# Antibody mutations against an XRE-family transcriptional regulator

The target is a transcriptional regulator with an XRE-family HTH domain, from Streptosporangiaceae.

Target sequence: MTTRQVVAPGRLNQNPKAVRRQRLIAGLSQKALAEKAGVSANHMCNIERGHRSASVEMLHRIATALECDIEGLLAE

Starting antibody Fv, numbered sequentially along each chain: VH: QVQLQESGPELVKPGASVKISCKASGYTFTNAQNSWVKQSNGKSLEWIGIIKPQRQKTNYNQKFKGKATLTVDQASSTAYMQLNSLTSEDSAVYYCVRFEIAEGFIFYWGQGTTLTVSS VL: DIVLTQSPSSIYASLGERVTLTCKASQDIFLLVNWFQQKPGKSPKTLIYRANELGDGVPSRFSGGGSGQDYSLTISSLEFEDIGIYYCLQYFSNPYTFGGGTRLEIK

Here is the predicted structure of the unmutated complex.
């Protein structure tokens, strides 16, 4: 029996909408971004959907792969 | 074992330009970030900039904009740095540096290229 | 630019001593710091990445630590081959910046 649980957005390090926007501006799929940043595809998906908080180190890898400033990906 | 081979030492006159090369051997980076570091007086280290392999997009330390031009030839796994309008302040050892984001920013260093600018 | 202040500027220590070098950042750099060793006449070599991860082939007597603005490199038992200059570098924010270095010499 699988339990479906929506994880309410708590204290996310990232702004999920900003991550998605910057990825789309870069023209990258979630899979391609995950490969460049060295994150699993599942983890990338959960970060972008707000189901998991990304560590600052992980956001730094993502921002570097997106060629954007990490400040643009942080929760306000 | 990863090795970055830089071009040899350069002795040049003020006002000239020089182009330094850096070729990877022994291991091929798949998504290398290519960078350069200046070492002055055998001690002070300064980051010059980064060039990404795709689109040859560069991010320069503002201090080196106009002084340095970074390029990369992916087919030969060779990065280049051109230094323009040389003065005695440009005399230094220049290191190429490579890393991949996915591998955790583990930096690999070339052997260094000594540049001497004298009249 | 983020300033990294290394201290002390020089260390004179005996073989077998425990040696600790520090690197203080002007702001939080979130463990995004590397340590390099430059032996006399050689290029720098990565010792530690991401504050505390040991580089390939680096002896286990080297370790890194710290968080926030304060980072350290420790050599648990100093060996003669450890003579050189040690640098920290932050890669959190562009431009990446180095500390001024700590010179390590044997008494």

Every structure and outcome here is a computed prediction, and none rests on a measurement.

## The light-chain CDRs and heavy positions 55 and 101

Trial 1. If heavy I101L and light F30W/L32Y are made, the antibody is predicted to bind far worse than the starting design. Heavy I101, in CDR-H3, sits among target A37, R61, T64 and A65. In CDR-L1, light F30 rests on target V56, and light L32 on target E57 and H60. The variant cannot be placed reliably on the target. Two larger aromatics may crowd the interface, but their effect cannot be separated from that of the leucine.

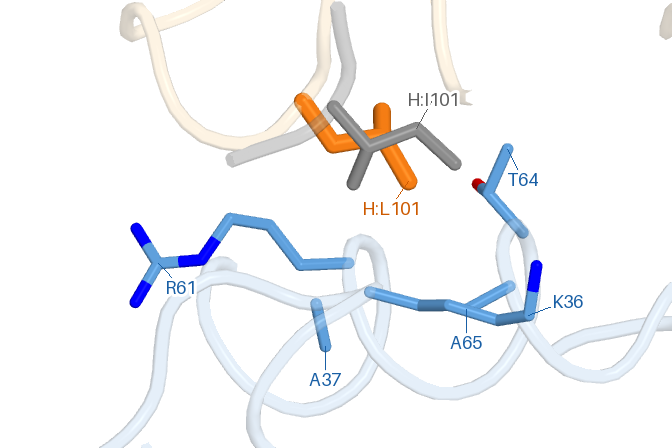
Heavy I101L, overlaid on the earlier pose near target A37, R61, T64 and A65, with the old side chain gray, the new one orange and target residues blue. Throughout, dashed lines are the polar contacts of just the one model drawn; the discussion ignores those that don't recur across predictions.

Trial 2. With heavy R55K, the predicted grip is far weaker. This CDR-H2 arginine only grazes target A26, yet the lysine variant finds no convincing binding mode. The charge is conserved, so arginine's reach or its flat, hydrogen-bonding guanidinium may matter. Such a faint contact does not explain the loss.

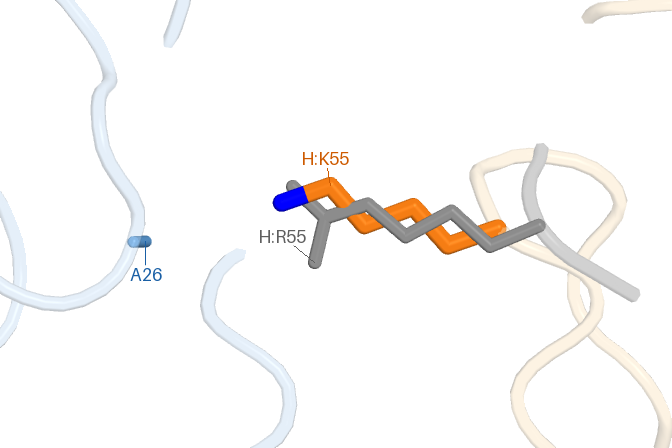
Heavy R55K beside target A26, overlaid on the earlier pose.

Trial 3. Benchmarked against the running best, light F30H ranks far lower for predicted binding. Phenylalanine offers target V56 a nonpolar face, and with histidine the docking becomes uncertain. A smaller, more polar ring is probably a poor partner for the valine's methyl groups.

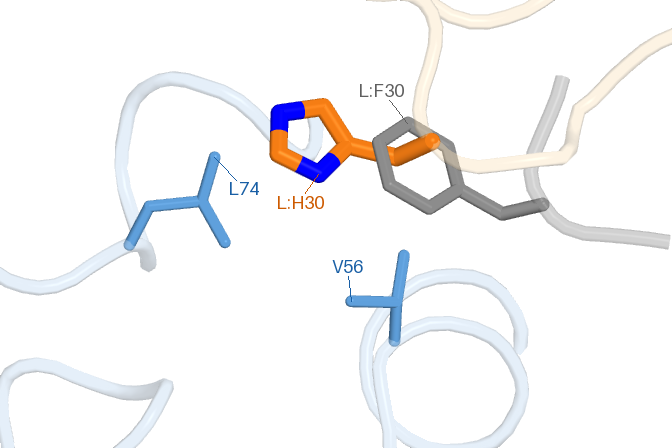
Light F30H with target V56 and L74.

Trial 4. If light F30I/L32Y/R50N is made, binding is expected to be far worse. Besides changing both CDR-L1 contact residues, this removes the charge that lets light R50, in CDR-L2, form a salt bridge with target E57. Asparagine is neutral and much shorter. No dependable complex emerges, and any of the three mutations could be responsible.

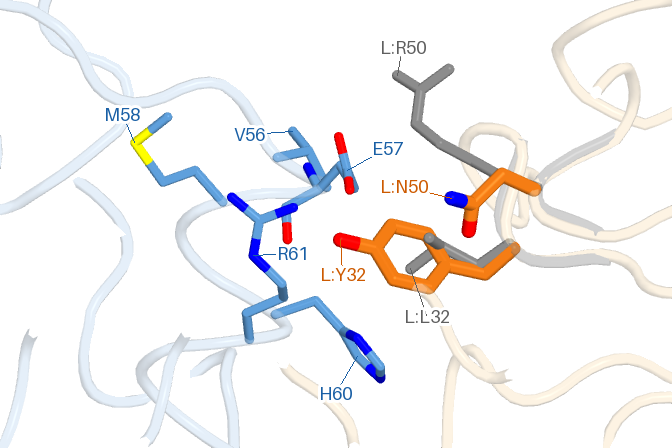
Light L32Y/R50N, overlaid on the earlier pose near target V56, E57, H60 and R61.

Trial 5. With heavy I101V and light S93R/N94T, the antibody is predicted to grip better. Valine keeps isoleucine's beta branch and its contacts with target A37, R61 and T64, giving up A65. In CDR-L3, light S93 has no stable partner, whereas the new arginine reaches target E71 and forms a salt bridge. Light position 94 makes no lasting contact before or after. The new charge pair is a plausible source of the gain, though it is not tested alone. All three mutations carry forward into the running best.

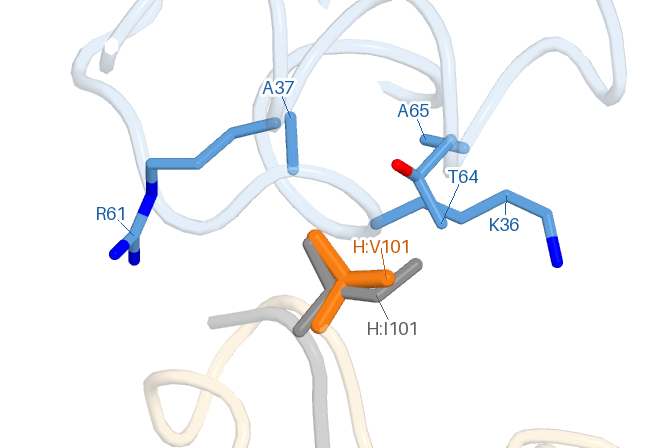
Heavy I101V among target K36, A37, R61, T64 and A65.

## Heavy CDR-H2 and CDR-H3, with light position 92

Trial 6. Against the running best, heavy Q54G/F99Y with light F92L ranks lower for predicted binding. Light F92 lies against target V56 and I70, while the leucine leaves that hydrophobic pair and merely brushes target H60. Glycine removes the faint contact of heavy Q54 with target K36, and heavy position 99 has no stable target partner in either form. Heavy V101 also loses target A37. Poorer hydrophobic packing may contribute, but the three effects are entangled.

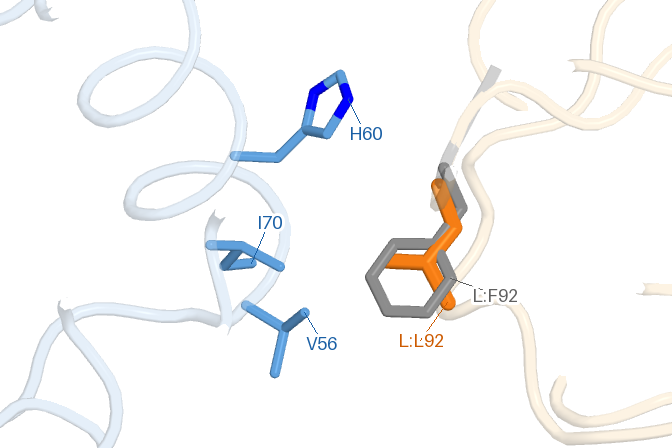
Light F92L with target V56, H60 and I70.

Trial 7. If heavy F99Y is made alone, the antibody is predicted to bind worse. Neither ring engages the target steadily, but the salt bridge that heavy R55 makes with target E67 in the running best disappears. The added hydroxyl may act indirectly, by changing how the base of CDR-H3 sits within the antibody. It could also account for some of the loss in trial 6.

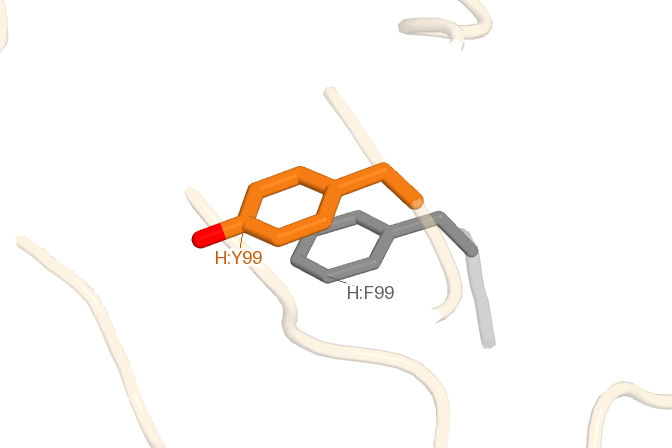
Heavy F99Y, with no target residue near enough to be drawn.

Trial 8. With heavy G104V, the modelled grip is weaker. The glycine just reaches target R61, and the valine has no stable contact. Heavy V101 loses target A37 and R61, and heavy R55 loses its salt bridge. In exchange, heavy Q33 hydrogen-bonds to the backbone of target T64, heavy K52 pairs with target D69, and heavy Q54 meets target E67. A branched side chain may reshape CDR-H3, at a cost these new contacts do not repay.

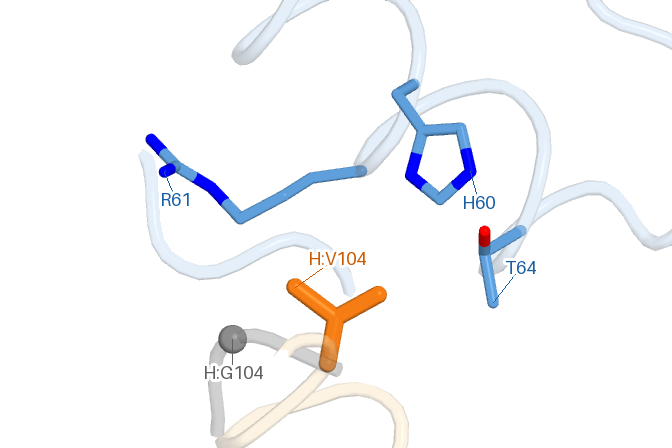
Heavy G104V near target H60, R61 and T64, with the old binder overlaid on the new pose.

Trial 9. Set beside the running best, heavy R55N/A102L with light F92R ranks far lower for predicted binding. Asparagine cannot reproduce the salt bridge from heavy R55 to target E67, and light R92 puts a charge where a ring covers target V56 and I70. Heavy A102, which shares a backbone hydrogen bond with target K36, also grows. The first two changes look chemically unsuited, but without a trustworthy model of the complex that remains an inference.

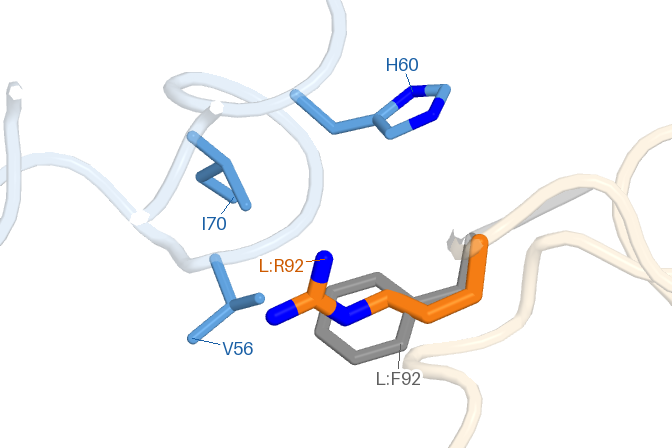
Light F92R, overlaid on the earlier pose near target V56, H60 and I70.

Trial 10. If heavy K52Y/A102L and light F92L are made, the antibody is expected to bind about equally well. Heavy Y52 keeps the lysine's contact with target E67 and adds a hydrogen bond to the backbone of target C68. Heavy L102 trades the backbone bond with target K36 for packing against A37, while light L92 only skims target V56, H60 and I70.

Elsewhere, heavy N31 and Q33 gain hydrogen bonds to the target's K36 backbone and T64, respectively, and heavy R55 settles against target A26. However, heavy V101 loses target A37, heavy F105 loses target T64, and light L32 loses target H60. Gains and losses seem to cancel, and the running best is unchanged.

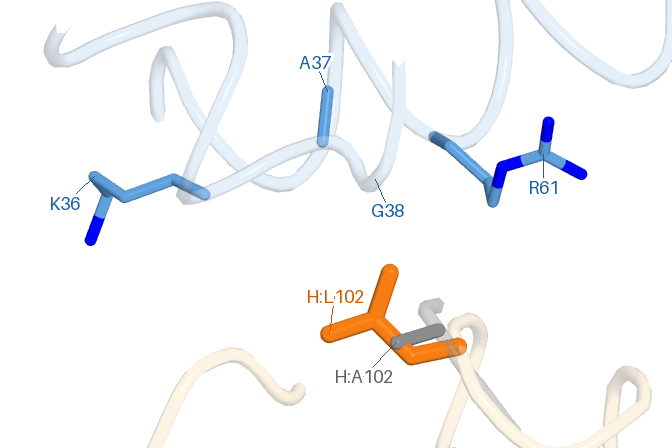
Heavy A102L near target K36, A37, G38 and R61, with the old binder overlaid on the new pose.

## Around the target helix bearing E57, H60 and R61

Trial 11. With heavy A102S/F105G and light F92L, the predicted grip is far weaker. Heavy F105 spans target H60 and T64, one helical turn apart, and glycine leaves nothing to cover them. Serine could in principle keep the backbone bond from heavy position 102 to target K36, but the variant has no well-defined placement. Losing the rings of heavy F105 and light F92 together is the likelier problem.

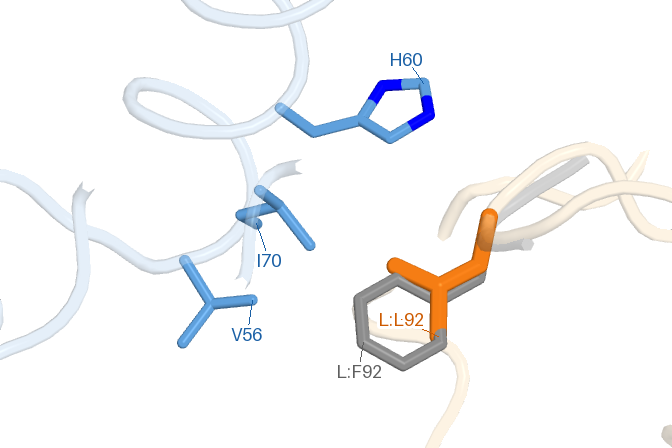
Light F92L, overlaid on the earlier pose beside target V56, H60 and I70.

Trial 12. Benchmarked against the running best, heavy R55K/G104S with light F92H ranks far lower for predicted binding. The mutations shorten the partner of target E67, add a side chain near target R61, and offer target V56 and I70 a polar ring. The docking is too uncertain to divide the blame, although heavy R55K alone is already very costly in the starting design.

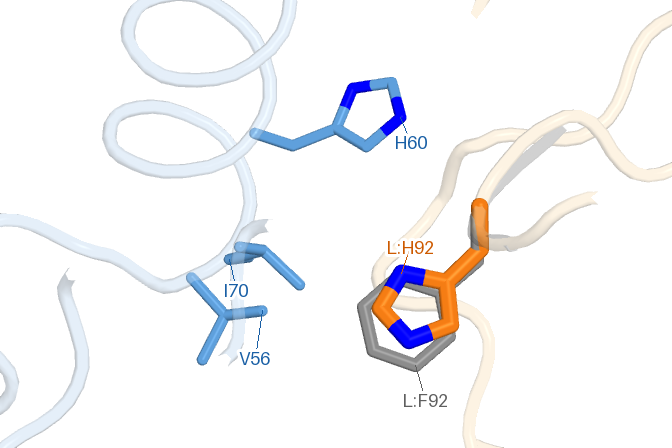
Light F92H, overlaid on the earlier pose beside target V56, H60 and I70.

Trial 13. If light R50Q is made, binding is predicted to be far worse. The arginine both lies along target E57 and pairs with its carboxylate. Glutamine can donate hydrogen bonds but lacks the charge and the reach, and the variant has no reliable binding mode. This single mutation suggests that the salt bridge helps anchor the light chain, which also fits trial 4.

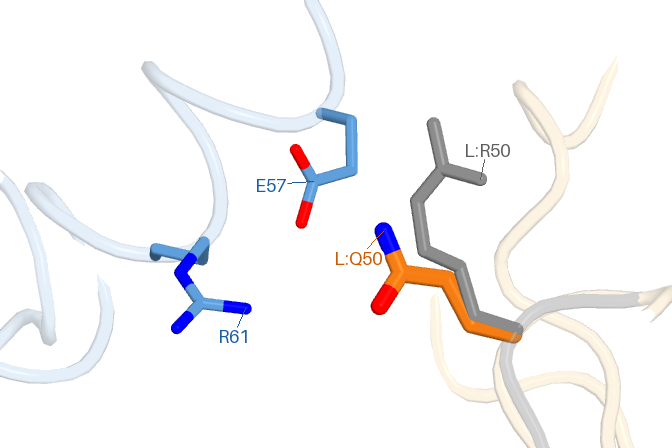
Light R50Q, overlaid on the earlier pose near target E57 and R61.

Trial 14. With heavy G104K, the antibody is expected to grip far less well. A long, positive side chain replaces a glycine at the edge of target R61, and no credible complex results. Charge repulsion may add to the damage, but neutral valine also loses here. The shared explanation is probably a lack of room, or a backbone conformation that favors glycine.

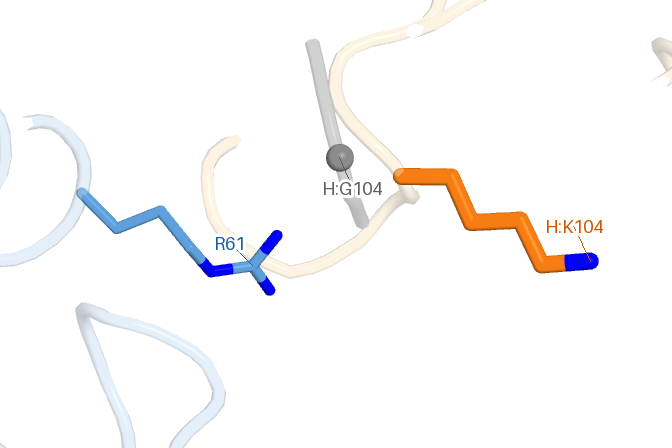
Heavy G104K beside target R61, overlaid on the earlier pose.

## Target E67 and the neighboring hydrophobic patches

Trial 15. Compared with the running best, heavy K52Y ranks higher for predicted binding. Like the lysine, the tyrosine rests against target E67, and the differences appear around it. Heavy Q33 now contacts target T64, heavy R55 leans on target A26, and light T94 hydrogen-bonds to target D69. A broad, rigid ring may seat the antibody better than a flexible lysine does, even beside an acidic residue. Heavy K52Y carries forward into the running best.

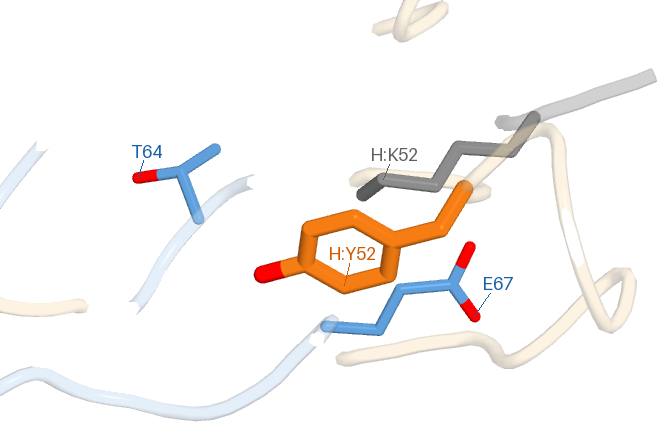
Heavy K52Y with target T64 and E67.

Trial 16. If light F92L is now made alone, the antibody is predicted to bind far worse. The leucine abandons target V56 and I70 for E71, which it touches and hydrogen-bonds backbone to backbone. The antibody shifts, bringing light F30, L32 and R93 onto target L74, I70 and D69, respectively. Heavy Q33 loses target T64, and heavy Q54 and R55 lose their backbone hydrogen bonds to target E67. The phenyl ring seems to hold both chains in register. Context matters, though, since trial 10 accommodates this leucine better, with heavy A102L also present.

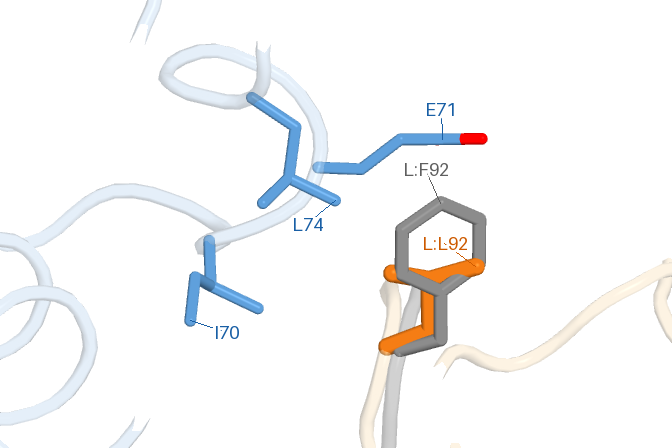
Light F92L near target I70, E71 and L74, with the old binder overlaid on the new pose.

Trial 17. With heavy V101D, the modelled grip is far weaker. Of the valine's partners, target A37, R61 and T64, aspartate retains only T64, and the salt bridge from heavy R55 to target E67 goes too. Although target R61 is nearby, no charge pair forms with it. The site appears to want nonpolar surface, and a carboxylate would pay to shed its water there with little in return.

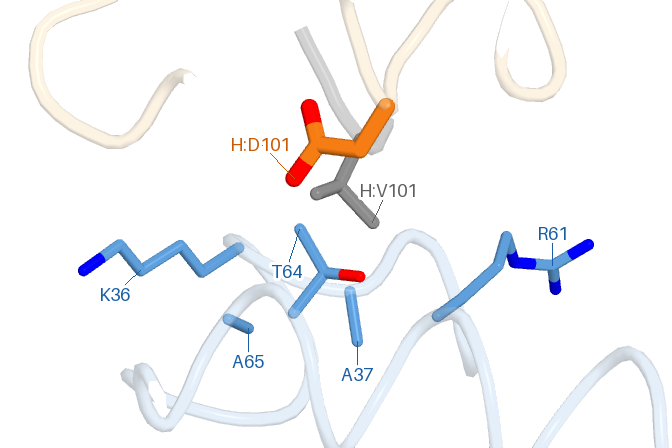
Heavy V101D among target K36, A37, R61, T64 and A65.

Trial 18. Against the running best, which now carries heavy Y52, heavy Q54G/F99Y with light F92L ranks far lower for predicted binding. Heavy Q54 here touches and hydrogen-bonds to both target K36 and E67, whereas glycine scarcely reaches E67. Heavy Y99, unlike the phenylalanine, meets target H60 and T64 and hydrogen-bonds to H60, but heavy F105 loses T64.

Light L92 again moves to target E71, and the antibody shifts. Light F30 exchanges target V56 for L74, and light L32 exchanges target H60 for V56 and I70. The resemblance to trial 16 implicates light F92L. The penalty may exceed that in trial 6 partly because heavy Q54 now has more to lose.

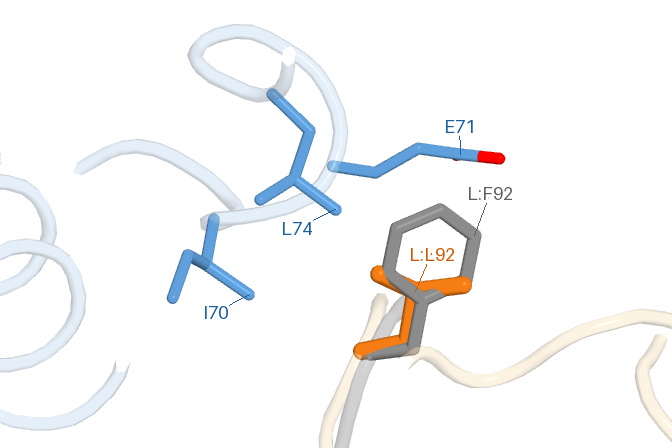
Light F92L beside target I70, E71 and L74, with the old binder overlaid on the new pose.

## The interface as a whole

The overall best is the design from trial 15, carrying heavy K52Y/I101V and light S93R/N94T. It is predicted to bind far better than the start, with moderate confidence in the modelled interface.

Final sequence: VH: QVQLQESGPELVKPGASVKISCKASGYTFTNAQNSWVKQSNGKSLEWIGIIYPQRQKTNYNQKFKGKATLTVDQASSTAYMQLNSLTSEDSAVYYCVRFEVAEGFIFYWGQGTTLTVSS VL: DIVLTQSPSSIYASLGERVTLTCKASQDIFLLVNWFQQKPGKSPKTLIYRANELGDGVPSRFSGGGSGQDYSLTISSLEFEDIGIYYCLQYFRTPYTFGGGTRLEIK

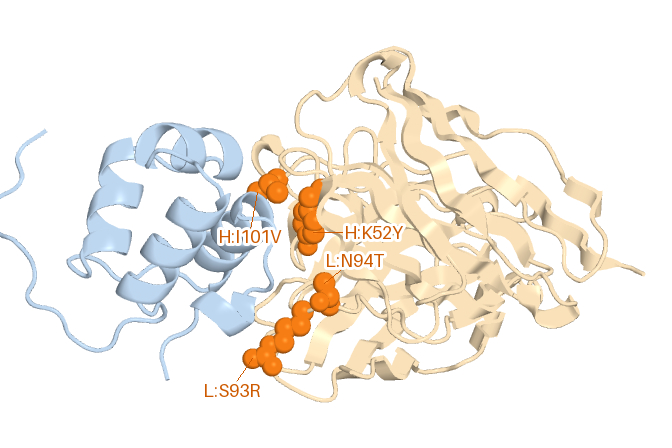
The whole final complex, with the target pale blue, the binder pale orange and the side chains that differ from the start as orange spheres.

The predictions favor nonpolar side chains over the target's helices. That means a compact, branched residue at heavy 101 against target A37, R61 and T64, and phenylalanines at light 30 for target V56 and at light 92 for target V56 and I70. Heavy F105 and light L32 and Y91 surround target H60, although no trial isolates their contributions.

For the target's acidic residues, the models favor arginine at light 50 for E57 and at heavy 55 for E67, with heavy Y52 lying against E67 and heavy Q54 linking it to target K36. Light T94 supplies hydrogen bonds to target D69. The case for light R93 is less certain, because its salt bridge to target E71 is not among the final contacts.

The predictions argue against a carboxylate at heavy 101, a polar ring at light 30, a hydroxyl on heavy F99, and replacing the ring at light 92. They also favor leaving heavy G104 as glycine and keeping light R50 and heavy R55, for which even glutamine and lysine, respectively, are poor substitutes.